Editing a minibinder against SecB

The binder covered a mostly helical surface of SecB, the protein-export chaperone from Lactiplantibacillus plantarum, along with a neighboring strand and the loop at its N-terminus. An 88-residue minibinder, it lay against this surface mainly through its second and third helices. All structures and binding effects here were computed, not measured, and could be mistaken.

Target sequence: MEHTNGPVIKFQGYRIKKIKYNLYTPDDFNTKISDEGTEKLSFSISLSDDHKVGQVEMKTGFSNESNFQIGEVSVIGQFNINPSVTEREQIKMYLSQNGAAMLYPYVRVITSMITALDKGNVSILKTVNFTEFSE

Starting binder: NQGIPSPEEQLKIQKKYGPNSPYLKKFIKHYKKAKKYSKKIDKAHKDFLEGKLSFEEFMRKLKPLVDAFGYHGLFLVLYYIKWLKEQQ

A model of the two together, with the target as the first chain:
Amino acid sequence: MEHTNGPVIKFQGYRIKKIKYNLYTPDDFNTKISDEGTEKLSFSISLSDDHKVGQVEMKTGFSNESNFQIGEVSVIGQFNINPSVTEREQIKMYLSQNGAAMLYPYVRVITSMITALDKGNVSILKTVNFTEFSE
Amino acid sequence: NQGIPSPEEQLKIQKKYGPNSPYLKKFIKHYKKAKKYSKKIDKAHKDFLEGKLSFEEFMRKLKPLVDAFGYHGLFLVLYYIKWLKEQQ
């Protein structure tokens, strides 16, 4: 019996928290990109007091330079925590690595759908290795 | 960089410094499976972008692939940590 206690976290689903998608004039777009650059992928972790439920909130920016558009999405993934795992820092490690990796494919789909609605160009978020975000 | 090393790198270390470990073997098994499902996720996304799948079809395919990817990803981390503790 290889896995008597089962996985540390189990993905339950996601909810979209925010979508922003703005069209700019070429001048305004160039100013925003020049001043701020491309928004980075980021995420944060939360864990309920009883350690039964965890969340990953993932935020990412994206741009479509051909159409002078800049967007941002924020998505929350919910995870159930295996009751046999009680170490808070270990649970947070699994959420930040494995939870984020499970949520990201959905964030990519959402971004692709938003840009595809504009006829013409689709922006595709880069592949991310979430084991490299741990410090 | 604190990423998990590839199975090939771990096998070199095991061969040079230590005995065969059942934890290393389980890590390699789950790592290979997680990589397989990651590729299937990428293919499903490509099929959606190319119009071969509707949005609904893609979402139905995505869930079991992400579940399998997550399962193997969680256990590769577990067995990697167990292997590291065994090296102490």

A script chose the edits. Each mutant was built on the best design so far, called the template, and compared with it.

Introduced into the starting binder, L74D gave a greatly improved predicted affinity. The leucine, in the third helix, had packed against the target's I9, Y94 and N98. The aspartate kept Y94, met P7 and V8, and hydrogen-bonded to the backbone of V8 and I9. Exposed backbone offers polar partners that leucine's side chain cannot satisfy, which probably explained the gain. Nearby, a backbone hydrogen bond to the target's N98 passed from binder G73 to G70. This mutant became the template.

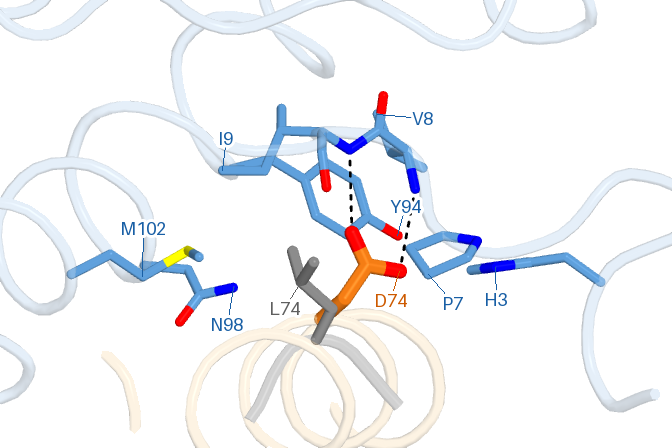
L74D beside the target's P7, V8, I9, Y94 and N98, with the old side chain gray, the new one orange and target residues blue. The close-ups each come from a single predicted structure, whose polar contacts are dashed; some don't hold up in repeat predictions, and the text doesn't count them.

There was reason to expect that H45E+L78M made binding stronger. In the second helix, H45 had rested on the target's R108 and hydrogen-bonded to S112, whereas glutamate formed a salt bridge with R108. In the third, methionine packed against the target's Y94, which leucine had only grazed. Either charge pairing or closer packing could have helped, and both edits were carried forward.

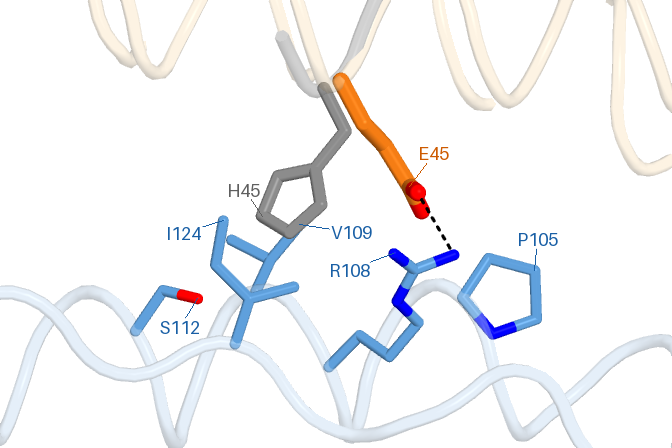
H45E with the target's P105, R108, V109, S112 and I124.

With W83F, the binder was predicted to underperform the template. Neither ring at this third-helix position made lasting contact with SecB, so the interface offered no explanation. Tryptophan stayed.

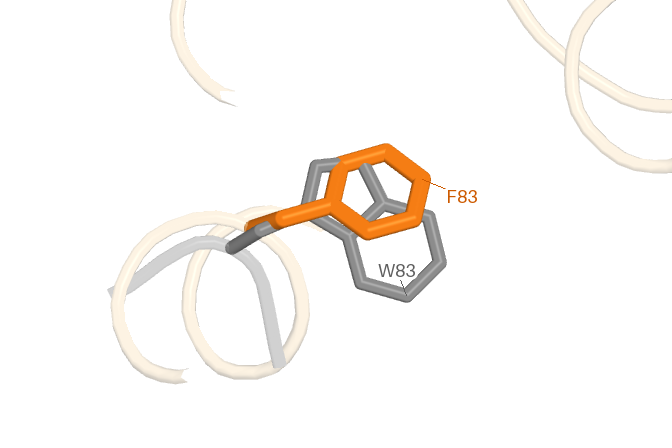
W83F, with no target residue near enough to draw.

For P7E+K63I, modelled binding was lower. The binder's P7, in the first helix, had packed against the target's F133, a nonpolar contact that glutamate did not keep. Position 63, in the third helix, only brushed the target's Y106 as either residue. The binder also shifted on the surface. Losing the proline contact may have mattered, but the edits were not tested apart, and both were dropped.

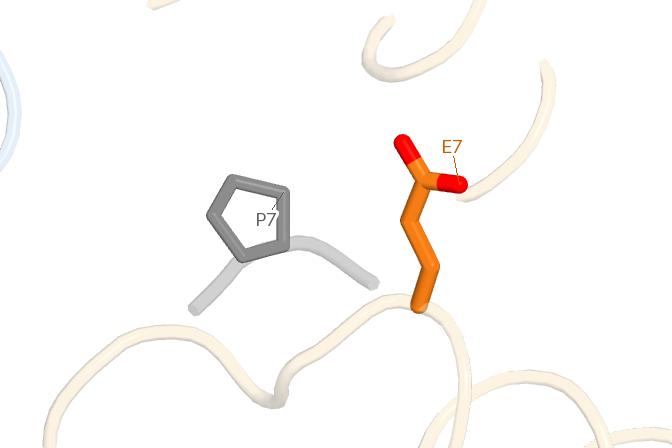
P7E, with the old binder laid onto the new pose and no target residue close enough to show.

Introducing I4K+Q10L compromised the predicted affinity. Binder position 4, in a loop, had little contact before or after. Q10, in the first helix, had hydrogen-bonded to the target's Q97, which leucine's side chain could not do, and the binder moved. The missing bond was a plausible cause, though the lysine could have contributed. The template was unchanged.

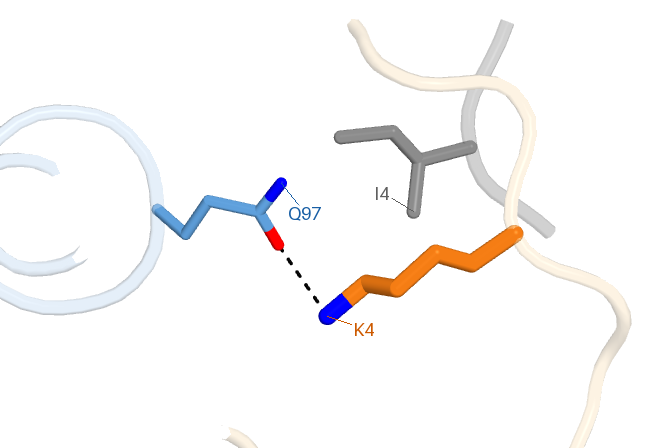
I4K near the target's Q97, with the old binder laid onto the new pose.

E50K was expected to make binding neither stronger nor weaker. This second-helix position had no steady contact with SecB in either form, which probably made the charge reversal easy to tolerate. It was not adopted.

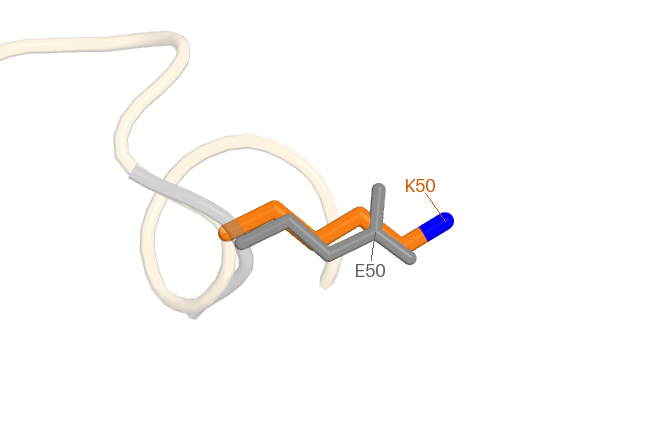
E50K, with no target residue within drawing range.

The E8D+V77I mutant performed like the template in the predictions. In the first helix, E8 had made no steady contact, while aspartate hydrogen-bonded to the target's T131 but also approached the like-charged E132. Those effects may have cancelled. In the third helix, isoleucine covered the same target residues as valine: M93, Y94 and Q97. Neither edit was kept.

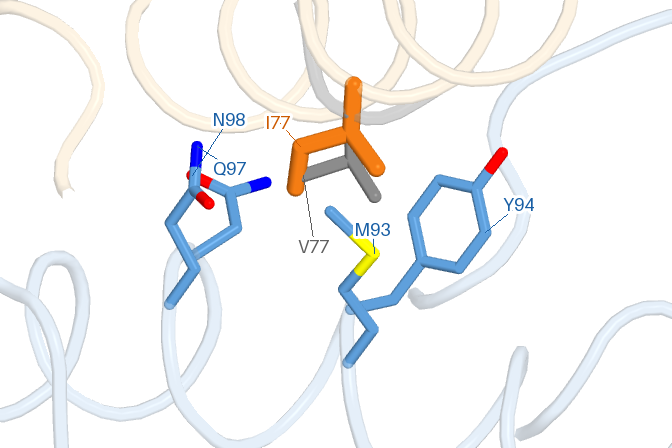
V77I against the target's M93, Y94, Q97 and N98.

For Y80I+I81W, computed binding held steady. Both sat in the third helix, where isoleucine 80 packed on the target's M93 more closely than tyrosine had. Tryptophan 81 retained the target's Q90 and M93 and reached E87 and E89, and the binder shifted. The broader contact brought no evident benefit, so the template stood.

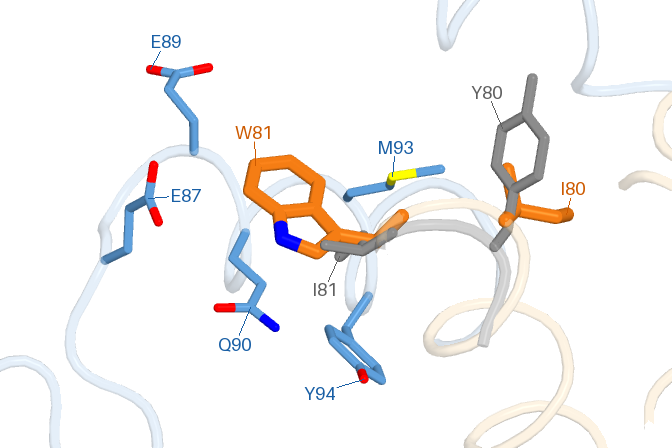
Y80I+I81W with the target's E87, E89, Q90, M93 and Y94.

Introduced together, Q14M+S38A improved the predicted affinity. Position 14, in the first helix, had no lasting target contact either way, and alanine 38, in the second, gave up serine's contact with the target's F133. The binder resettled, with its H30 and Y79 now hydrogen-bonding to the target's E2. The edited residues' own contacts did not explain the gain. Alanine and methionine both favor helices, so an indirect effect was possible. Both joined the template.

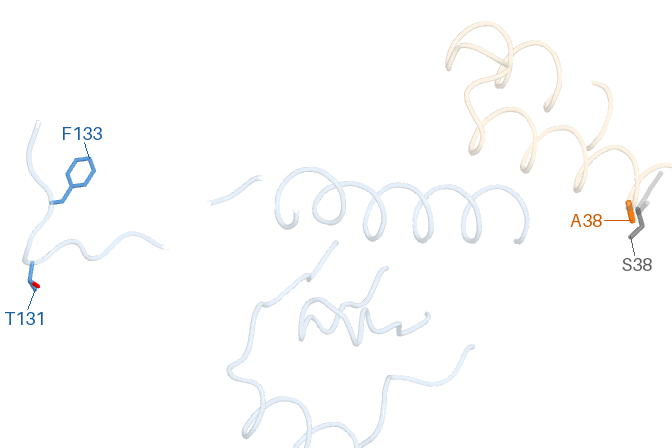
S38A near the target's T131 and F133.

There was reason to expect that F55L left binding much as it was. Leucine packed against the target's M113 just as phenylalanine had, suggesting that this third-helix position could manage with a hydrophobic side chain that was not aromatic. The template kept F55.

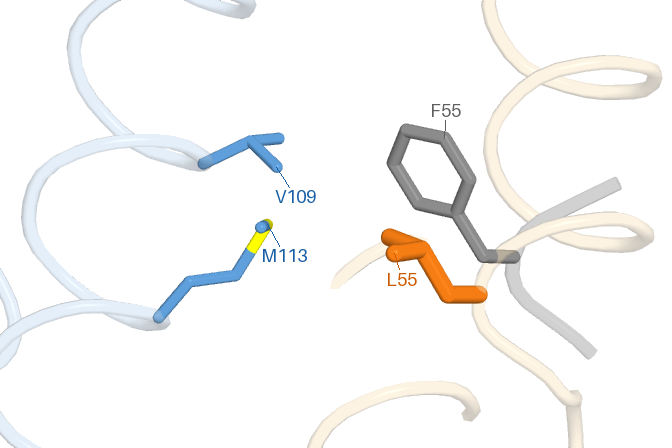
F55L beside the target's V109 and M113.

With I4N+D74Y, the binder was predicted to fall far short of the template. Loop residue I4, by now packed on the target's M93, became an asparagine that barely reached S96. Tyrosine 74 still lay against the target's P7, V8 and Y94 but lost the hydrogen bonds to the V8 and I9 backbone. That loss seemed the likelier cause, given the earlier result with leucine, although I4N could have shared the blame. Both were discarded.

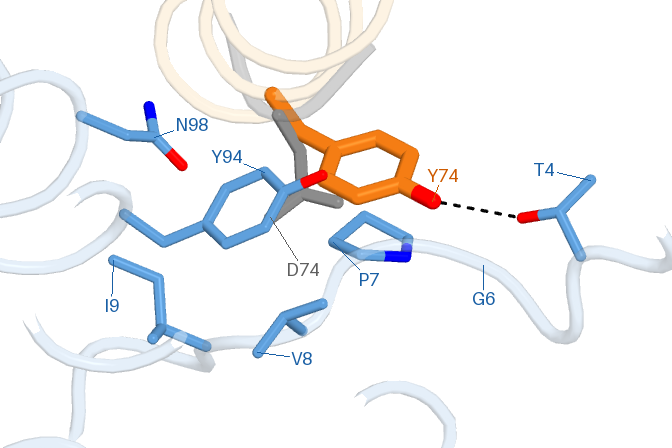
D74Y among the target's G6, P7, V8, I9, Y94 and N98.

For Q10L+V66F, predicted binding was much lower. The mutant could not be placed on SecB with confidence, so its contacts were unknown. In the template, Q10 had bonded to the target's Q97, and V66, in the third helix, had nestled against M102, P105 and Y106. Phenylalanine may have been too bulky there, but Q10L had also appeared in an earlier setback. Neither was retained.

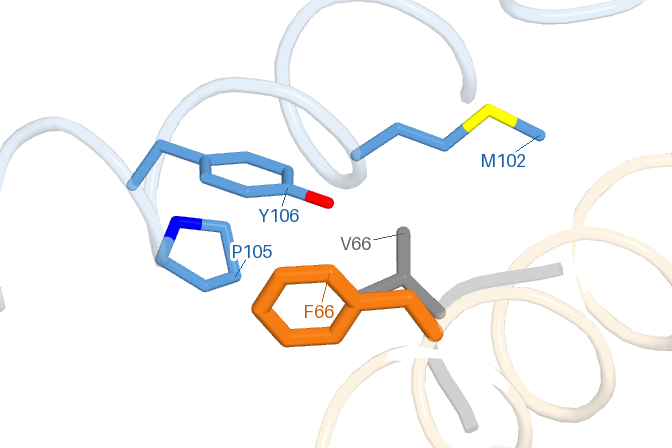
V66F with the target's M102, P105 and Y106.

Introduced alone, G70N compromised the modelled affinity. This third-helix glycine had hydrogen-bonded through its backbone to the target's N98. Asparagine bonded instead to the target's I9 backbone and pressed on M102, and the binder shifted. Making room for a side chain may have cost more than the new contacts returned. Glycine remained.

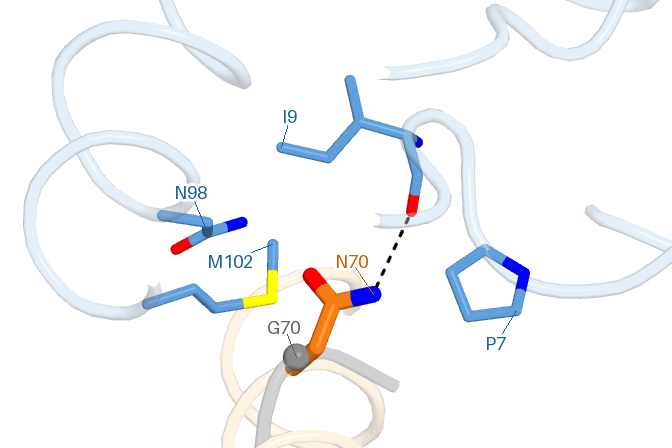
G70N with the target's P7, I9, N98 and M102.

L49Y+M78Q was expected to make little difference to binding. In the second helix, tyrosine kept leucine's contact with the target's S112, added a hydrogen bond to it and reached I124. Glutamine 78 packed on the target's V8 and Y94 and bonded to the G6 backbone, where methionine had by then only skimmed Y94. However, binder D42 lost its salt bridge to R108, and binder Y79 its bond to E2. Gains and losses perhaps balanced, and the pair was set aside.

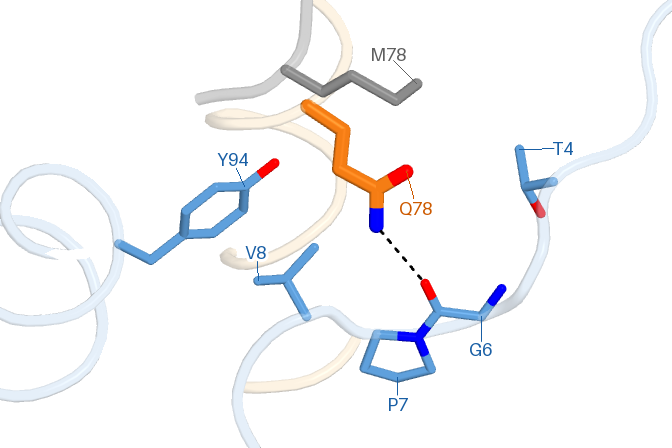
M78Q near the target's T4, G6, P7, V8 and Y94.

The G70S mutant badly underperformed the template in the predictions. Serine preserved the backbone bond to the target's N98, added another to that residue and touched M102, while binder V66 lost contact with the target's P105. These contacts did not account for so large a drop. Since asparagine had also fared poorly, the likeliest reading was that the helix sat best with no side chain here. Glycine again stayed.

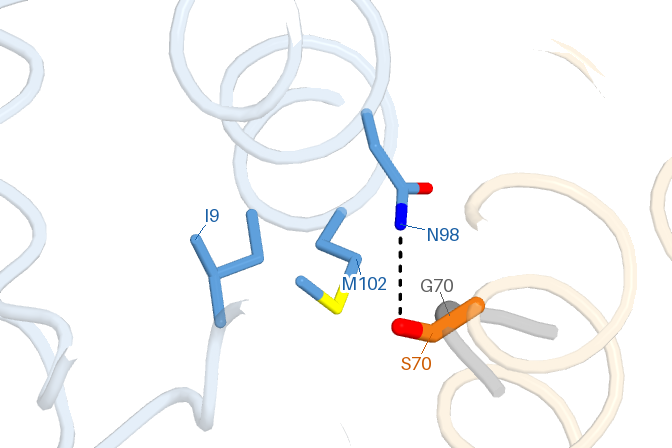
G70S beside the target's I9, N98 and M102.

For D74N, predicted binding was steady. Asparagine gave up packing on the target's V8 and Y94 but kept P7 and the hydrogen bonds to the V8 and I9 backbone. Set beside leucine and tyrosine, this suggested that a short side chain able to make those bonds mattered more than negative charge. The template retained aspartate.

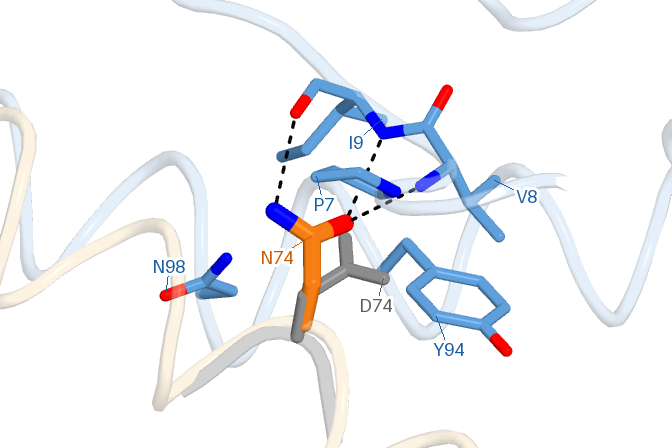
D74N with the target's P7, V8, I9, Y94 and N98.

The best design overall carried Q14M+S38A+H45E+L74D+L78M. It was predicted to bind far better than the starting binder, with a confidently modelled interface.

Final binder: NQGIPSPEEQLKIMKKYGPNSPYLKKFIKHYKKAKKYAKKIDKAEKDFLEGKLSFEEFMRKLKPLVDAFGYHGDFLVMYYIKWLKEQQ

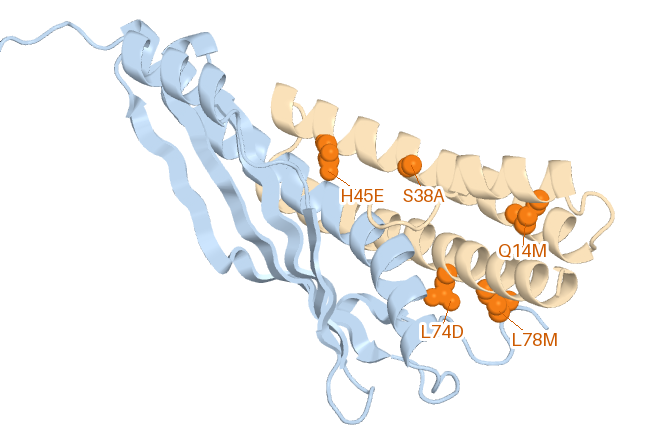
The final complex, with SecB pale blue, the binder pale orange and side chains that differ from the start as orange spheres.

The predictions most clearly favored a short polar side chain at binder position 74, aspartate or asparagine, to meet the backbone of the target's V8 and I9, and glycine at 70, next to N98. More tentatively, they favored acidic residues at binder positions 42 and 45 facing the target's R108, and glutamine at 10 facing Q97.

Much of the remaining modelled interface was hydrophobic. Binder F48, F55 and F58 covered the target's V109 and M113; M59, L62, V66 and F69 lined the stretch from A101 to Y106; and V77, Y80 and I81 gathered around M93. Several of these were never varied, though 55, 77, 80 and 81 tolerated other hydrophobic residues. The predictions argued against a side chain at 70 and against replacing W83 with phenylalanine. On evidence from paired edits, they also discouraged bulky rings at 66 or 74 and the loss of P7 or Q10. Extra contacts alone often brought no predicted gain.